The surface this antibody Fv covered on the acyl carrier protein from Bacteroidales was made of two helical stretches and the loop between them, where exposed hydrophobic side chains lay beside acidic ones. All structures and binding outcomes here were predicted in silico, and none was measured.

Target: MTNIEKYNQIFAETLNLGLDEVKDAKFKETPLWDSVGHMTLVAALEDAFDVLLEAEDLMAIRSYQGGIDILSKNYEIEF

Starting binder: VH: QVQLQQSGPDVVRPGVSVKISCKGSGYTFNIKSAHWVKQSHAKSLEWIGVINTEDGKTKYNQKFKGKAAITVDKSSSTAYLELARLTSEDSAIYYCASRFIFSAMGYWGQGTSVTVSS VL: DIVLTQSPATLSVTPGDSVSLSCRASQTIFALLHWYQQKSHESPRLLIKYAFLSISGIPSRFSGSGSGTDFTLSINSVETEDFGMYFCQQRSSAPLTFGAGTKLELK

Co-folded model of the target and the binder:
């Protein structure tokens, strides 16, 4: 699977979204993206991309695009 | 199945140094970091530091700067901890730990006992 | 450095009891806390990541809760193989730090 395919599937499964819905996901707006969903999502991303997010970065992921931006900018993941 | 195999126990005199090895085996090709943890008493765990196995960058607990040096040999998938100028306070079990699949220290070596004996 | 205070230091129980182990952080660490078990003569084993997330292969009787500064590891119906030390560990900031541990022992 490509990196973007892995990313999309993690969002879809964790947040119970269709793949066509993941791009609009936002923390505390998407129903399952509450504090529990957030930690589940972050843990899944760390496992899939083999990274250890700094606490500041972990807390700064608040949208689908925000996660892509942080992983690419700070952790060298290419999408 | 990731396994971390550490070098055997050392009994050493005060003032010398030791170098402990931690070799990854099995499903090891994606180990991104190696951590070292000291256990001085059965209950007390102290994080020494971490090395990024890809770029060799280290981060140390300030308490261990000047005492510990962490290195890696990528070709053999082996991380090392060197402890300098040993005293009786350095007598402990030293663990290496690695993250392969999980964000926590999910894989631990068996531990290496270091005994500083006068 | 972030200090983790575990209580009680020792917990004496009979198999079948349900217990709770406390870990308190000196400042907020959000949910950035892991729990480890260490049996006699063994390396630590990861039980719970991020305060409450389960680990594959860990019995379901282990669960975690909490956020901020107060965290709990719960063991429903303790089994004889559960005796040993339990450590919490924070990853909110370097240096990574551990609590002093709680010893779970047979009453």
């Amino acid at each position: 699977m490509t990196n973007i395919e892995k990313y999309n599937q993690i969002f879809a499964e964790t947040l119970n979204l269709g793949l066509d819905e993941v791009k609009d996901a936002k923390f505390k707006e998407t129903p399952l993206w509450d504090s529990v969903g957030h930690m589940t999502l972050v843990a899944a991303l760390e496992d899939a991309f083999d990274v250890l997010l700094e606490a500041e970065d972990l807390m700064a992921i608040r949208s689908y695009q925000g996660g892509i931006d942080i992983l690419s900018k700070n952790y060298e993941i290419e999408f | 199945q990731v396994q971390l195999q550490q070098s055997g126990p050392d009994v050493v005199r005060p003032g010398v140094s030791v170098k402990i090895s931690c070799k990854g085996s099995g499903y090891t090709f994606n180990i991104k970091s190696a951590h070292w943890v000291k256990q001085s008493h059965a209950k007390s765990l102290e994080w020494i530091g971490v090395i990024n196995t890809e770029d060799g960058k280290t981060k140390y607990n300030q308490k261990f700067k000047g005492k510990a040096a962490i290195t890696v040999d990528k070709s053999s998938s082996t991380a090392y901890l060197e402890l300098a100028r040993l005293t009786s306070e350095d007598s402990a079990i030293y663990y290496c730990a690695s993250r392969f699949i999980f964000s926590a220290m999910g894989y631990w070596g068996q531990g290496t006992s270091v005994t500083v004996s006068s | 450095d972030i200090v983790l205070t575990q209580s009680p230091a020792t917990l004496s129980v009979t198999p079948g009891d349900s217990v709770s182990l406390s870990c308190r952080a000196s400042q907020t660490i959000f949910a950035l806390l892991h729990w480890y078990q260490q049996k006699s003569h063994e390396s630590p084993r990861l039980l719970i990541k991020y305060a409450f997330l389960s680990i594959s292969g860990i019995p379901s009787r282990f669960s975690g809760s909490g956020s901020g500064t107060d965290f709990t590891l719960s063991i429903n119906s303790v089994e004889t193989e559960d005796f040993g030390m339990y450590f919490c560990q924070q990853r909110s900031s370097a240096p990574l730090t551990f609590g002093a541990g709680t010893k779970l022992e047979l009453k």

H: and L: mark the binder's heavy and light chains, each numbered sequentially, while residues without a prefix are the target's. Each mutant was built on and compared with the incumbent, the best design up to that point.

## Mutant 1: H:N30T

With H:N30T, the binder was predicted to grip the target about the same. The CDR-H1 asparagine had only grazed D50, and threonine made no lasting contact. Nearby H:K32 gained a salt bridge to D50, but the mutation was not kept.

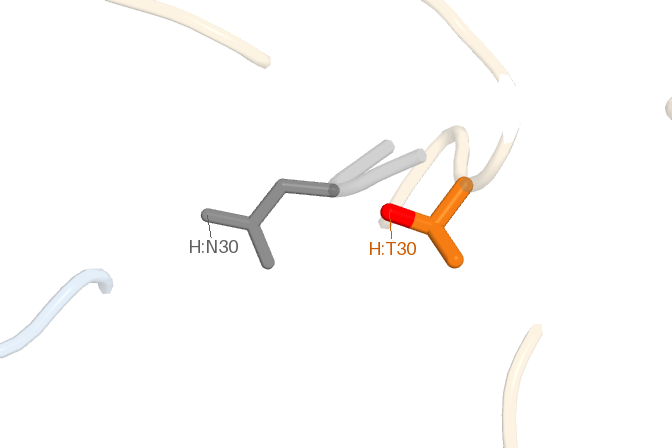
H:N30T, with the old binder overlaid on the new pose, the old side chain gray and the new one orange; target residues, blue in these close-ups, are too distant to appear. Here and below, any dashes link polar atoms that lie close in one sampled model; a bond that most other predictions lack is treated as absent in the text.

## Mutant 2: H:I101N

H:I101N left the predicted affinity essentially unaltered. In CDR-H3, asparagine packed against D47, which isoleucine had only brushed. A polar group suits an acidic neighbor, yet the closer contact brought no evident benefit, so the incumbent stayed.

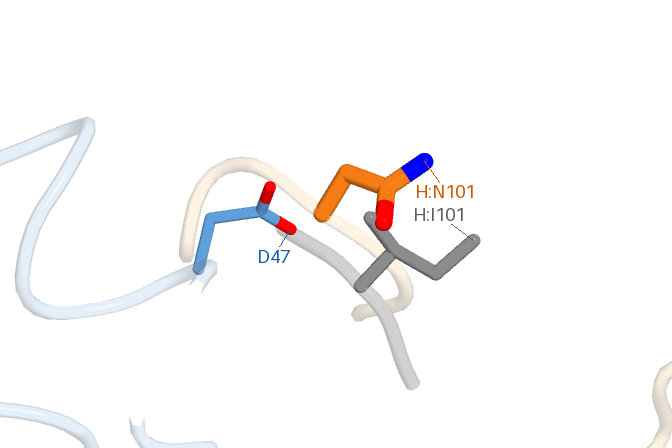
H:I101N beside D47.

## Mutant 3: L:S92F

After L:S92F, the binder likely bound tighter, according to the model. The CDR-L3 serine had hardly reached A55, whereas phenylalanine packed on both A55 and M59, and H:R99 gained a hydrogen bond to the V51 backbone. The ring plausibly covered nonpolar surface that serine left exposed. This became the incumbent.

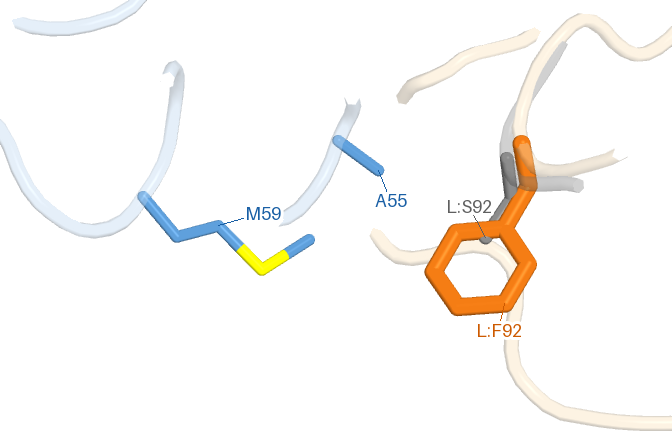
L:S92F with A55 and M59.

## Mutant 4: H:I101K

With H:I101K, the binder was expected to bind about as tightly. Lysine might have paired with D47, but like isoleucine it made only glancing contact and formed no salt bridge. It was not adopted.

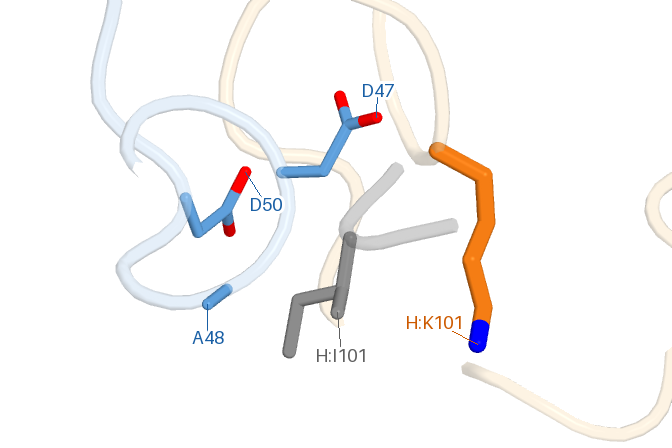
H:I101K near D47, A48 and D50.

## Mutant 5: L:R91G

With L:R91G, the modelled grip was far worse. This CDR-L3 arginine had formed a salt bridge with E46, packed on L52 and hydrogen-bonded to the L53 backbone. Glycine has no side chain to do any of those jobs, which probably explains why no reliable pose emerged. The arginine stayed.

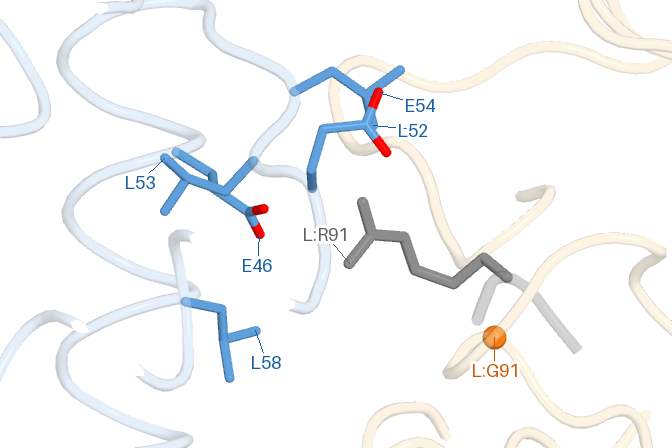
L:R91G with E46, L52, L53, E54 and L58.

## Mutant 6: H:S103V and L:F52G

Predicted affinity for H:S103V with L:F52G was severely compromised, and the binder could not be placed with confidence. H:S103 in CDR-H3 had skimmed D47, while L:F52 in CDR-L2 had rested on V36 and M39. Stripping that hydrophobic cover or putting valine beside an acid could each have hurt, and the rejected pair did not separate them.

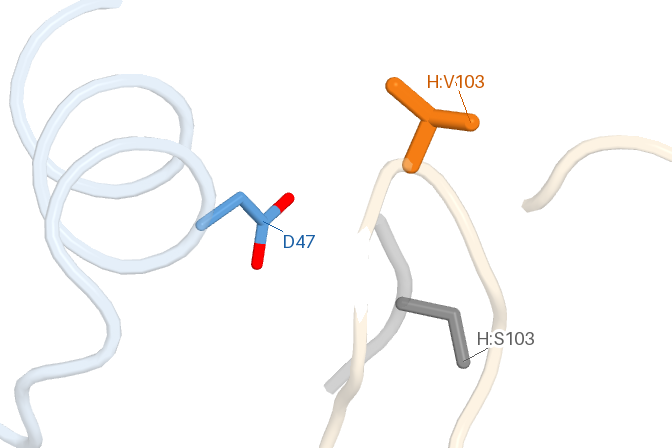
H:S103V near D47, with the mutant overlaid on the earlier design's pose.

## Mutant 7: L:Y50R

After L:Y50R, the binder likely bound far more loosely, with no trustworthy pose computed. The CDR-L2 tyrosine had packed on M39, A43, E46 and L58 and hydrogen-bonded to E46. Arginine could in principle pair with that glutamate, but presumably could not replace a ring in such nonpolar surroundings. Tyrosine was retained.

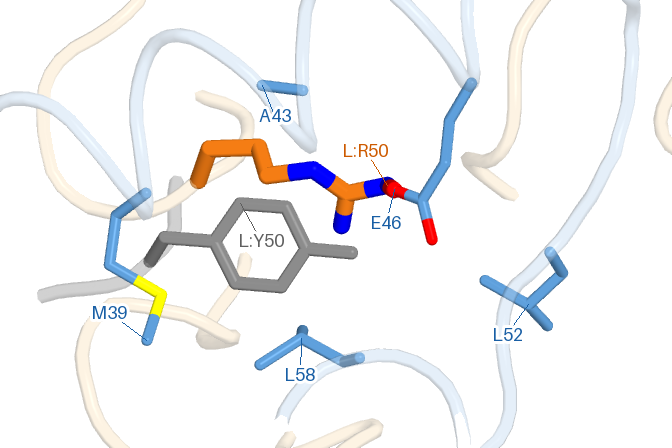
L:Y50R among M39, A43, E46, L52 and L58.

## Mutant 8: L:A31M

With L:A31M, the binder was expected to bind more tightly. Alanine in CDR-L1 had packed on M39 alone, and methionine reached S35 as well. L:F30 and L:L32 also settled onto M39, while L:L53 let go of it. The longer, flexible side chain seemed to improve the fit along this helix, and it joined L:S92F in the incumbent.

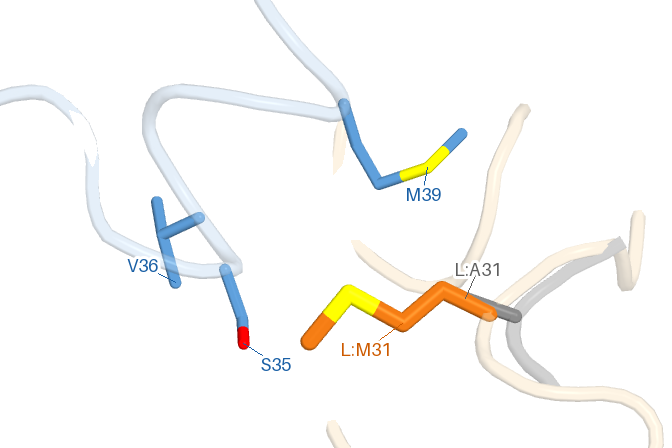
L:A31M with S35, V36 and M39.

## Mutant 9: H:I101V and L:R91Y

With H:I101V and L:R91Y, the binder was predicted to grip worse and was set aside. Valine remained peripheral, brushing D47 and D50. Tyrosine lost the arginine's hydrogen bond to the L53 backbone and only grazed L52, L53 and A55. The H:R99 salt bridge to D50 and L:F30 packing on M39 also disappeared. Earlier tolerance at H:101 made L:R91Y the likelier cause, though it was not tested alone.

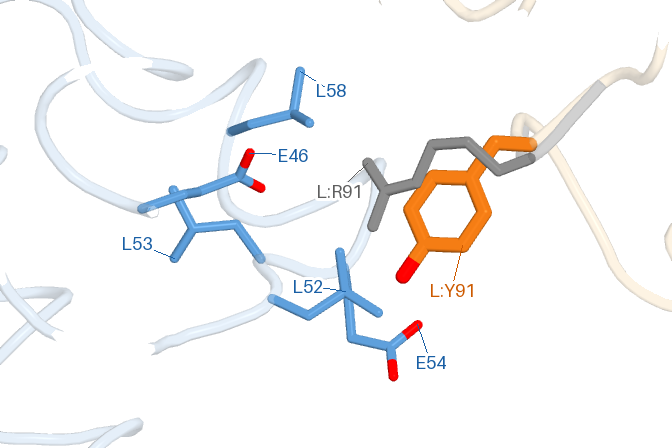
L:R91Y with E46, L52, L53, E54 and L58.

## Mutant 10: L:F30Y and L:Y50R

Computed affinity for L:F30Y with L:Y50R fell sharply, leaving no dependable pose. L:F30 in CDR-L1 had packed on H38, M39, L58 and M59, and L:Y50 had covered M39 and A43 while hydrogen-bonding to E46. Since L:Y50R had done similar damage alone, this discarded pair said little about the added hydroxyl at L:30.

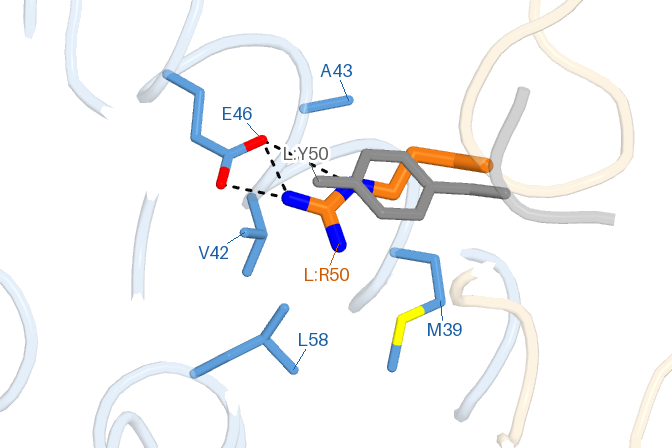
L:Y50R with M39, V42, A43, E46 and L58.

## Mutant 11: L:F52V

After L:F52V, the model suggested the binder bound much as before. Valine kept the V36 contact but gave up M39, which L:L53 picked up and L:L32 lost. A smaller hydrophobe apparently sufficed here, though with no gain the incumbent kept phenylalanine.

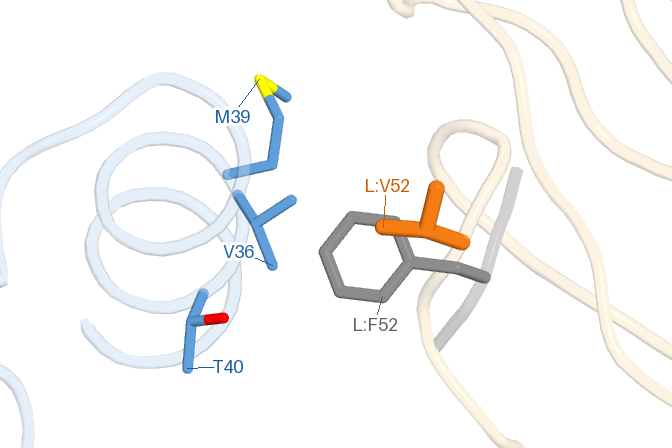
L:F52V beside V36, M39 and T40.

## Mutant 12: H:S103L

With H:S103L, the binder was expected to bind less tightly. Serine had lightly touched E46 and L52, and leucine held no steady contact. H:R99 switched its salt bridge from D50 to D47, and H:I101 packed on D50. That rearrangement suggested the bulkier side chain had disturbed CDR-H3, and serine stayed.

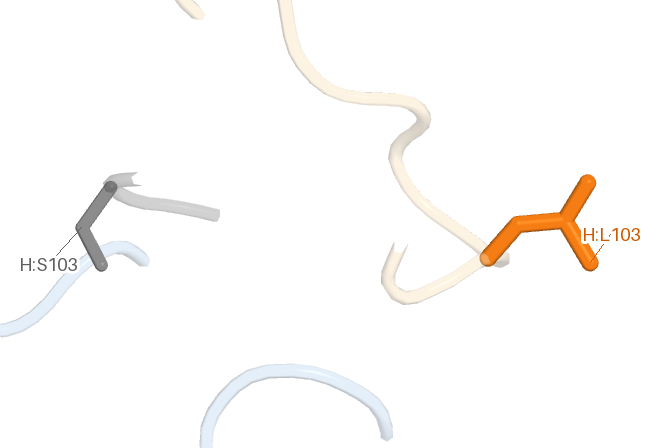
H:S103L, with the old binder overlaid on the new pose and no target residue near enough to draw.

## Mutant 13: L:L32S

With L:L32S, the predicted grip was much weaker, and the pose became uncertain. This CDR-L1 leucine had spanned both helices by packing on M39, A55 and L58. Serine was probably too short and polar to fill that space, and was rejected.

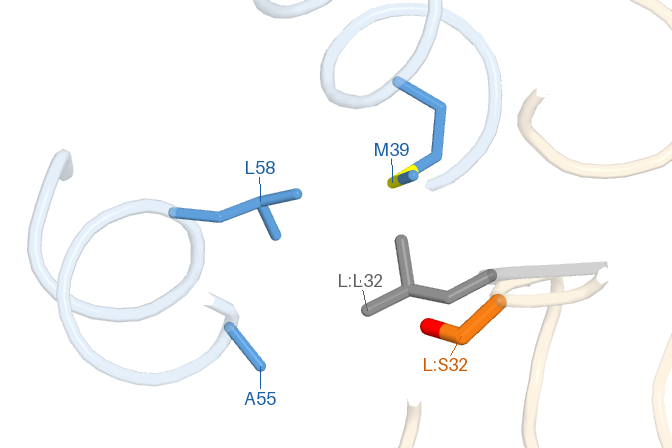
L:L32S with M39, A55 and L58.

## Mutant 14: H:I101K and H:F102H

Predicted affinity for H:I101K with H:F102H was greatly improved, and the pair entered the incumbent. Lysine, like isoleucine, only skimmed D47. Histidine gave up the phenylalanine's packing on L52 and lightly touched D47, while L:R91 gained packing on L52. These small shifts did not explain so large a gain. H:I101K had been neutral in an earlier background, hinting at the histidine or the combination, but H:F102H was never isolated.

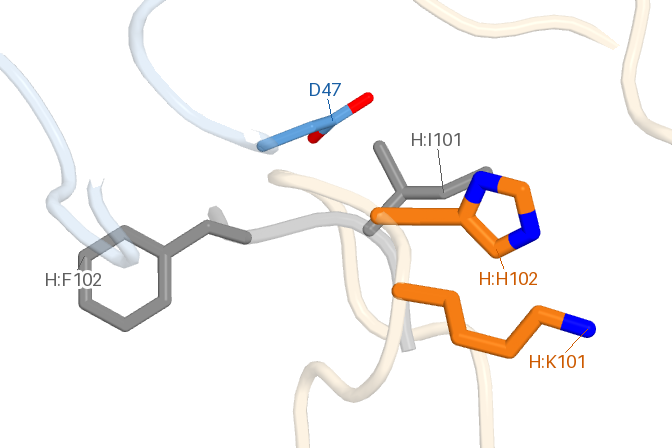
H:F102H and H:I101K near D47, with the old binder overlaid on the new pose.

## Mutant 15: H:T53L and H:A104L

After H:T53L and H:A104L, the modelled binder likely bound as before, so neither was kept. H:53 in CDR-H2 stayed off the target, while the new CDR-H3 leucine reached L52. H:H102 gained packing on E46 and D47, and L:F92 on M59. However, H:S103 lost its hydrogen bond and packing with E46, and H:K32 its packing on D50, so gains and losses may have cancelled.

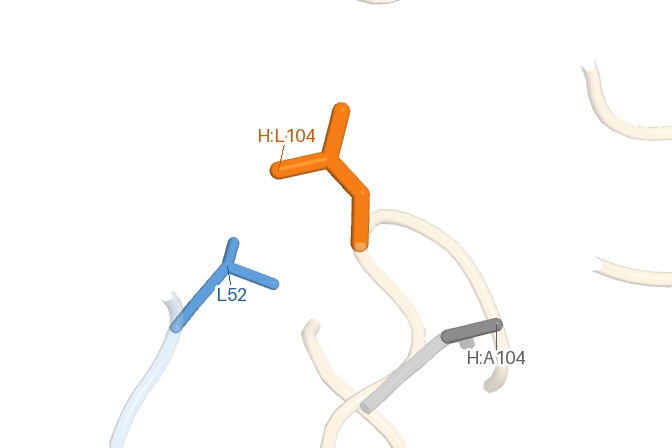
H:A104L beside L52.

## What the predictions favored

The best design was mutant 14, carrying L:S92F, L:A31M, H:I101K and H:F102H. It had a confidently modelled interface and was predicted to bind far better than the start.

Final binder: VH: QVQLQQSGPDVVRPGVSVKISCKGSGYTFNIKSAHWVKQSHAKSLEWIGVINTEDGKTKYNQKFKGKAAITVDKSSSTAYLELARLTSEDSAIYYCASRFKHSAMGYWGQGTSVTVSS VL: DIVLTQSPATLSVTPGDSVSLSCRASQTIFMLLHWYQQKSHESPRLLIKYAFLSISGIPSRFSGSGSGTDFTLSINSVETEDFGMYFCQQRFSAPLTFGAGTKLELK

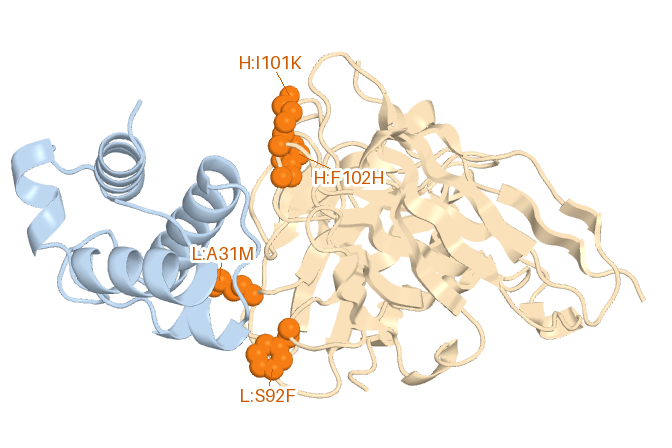
The final complex, with the target pale blue, the binder pale orange and side chains that differ from the start as orange spheres.

On the helices, the predictions favored hydrophobic cover from the light chain: leucine at L:32 across M39 and A55, methionine at L:31 over S35 and M39, and phenylalanine at L:92 on A55. Tyrosine at L:50 supplied both a ring for M39 and A43 and a hydrogen bond to E46. Either phenylalanine or valine served at L:52, over V36.

Along the acidic stretch and loop, they favored well-placed polar groups. Arginine at L:91 tied together E46, L52 and the L53 backbone, and a small serine at H:103 hydrogen-bonded to E46. Lysine at H:101 with histidine at H:102 was favored as a pair. The final model also had salt bridges from L:K49 to D47, H:K32 and H:R99 to D50, and H:K59 to E54, though those residues were never mutated.

The changes to avoid were shrinking L:L32 to serine, removing the L:R91 side chain, putting a bulky hydrophobe at H:103, and trading L:Y50 for arginine merely because the target was acidic.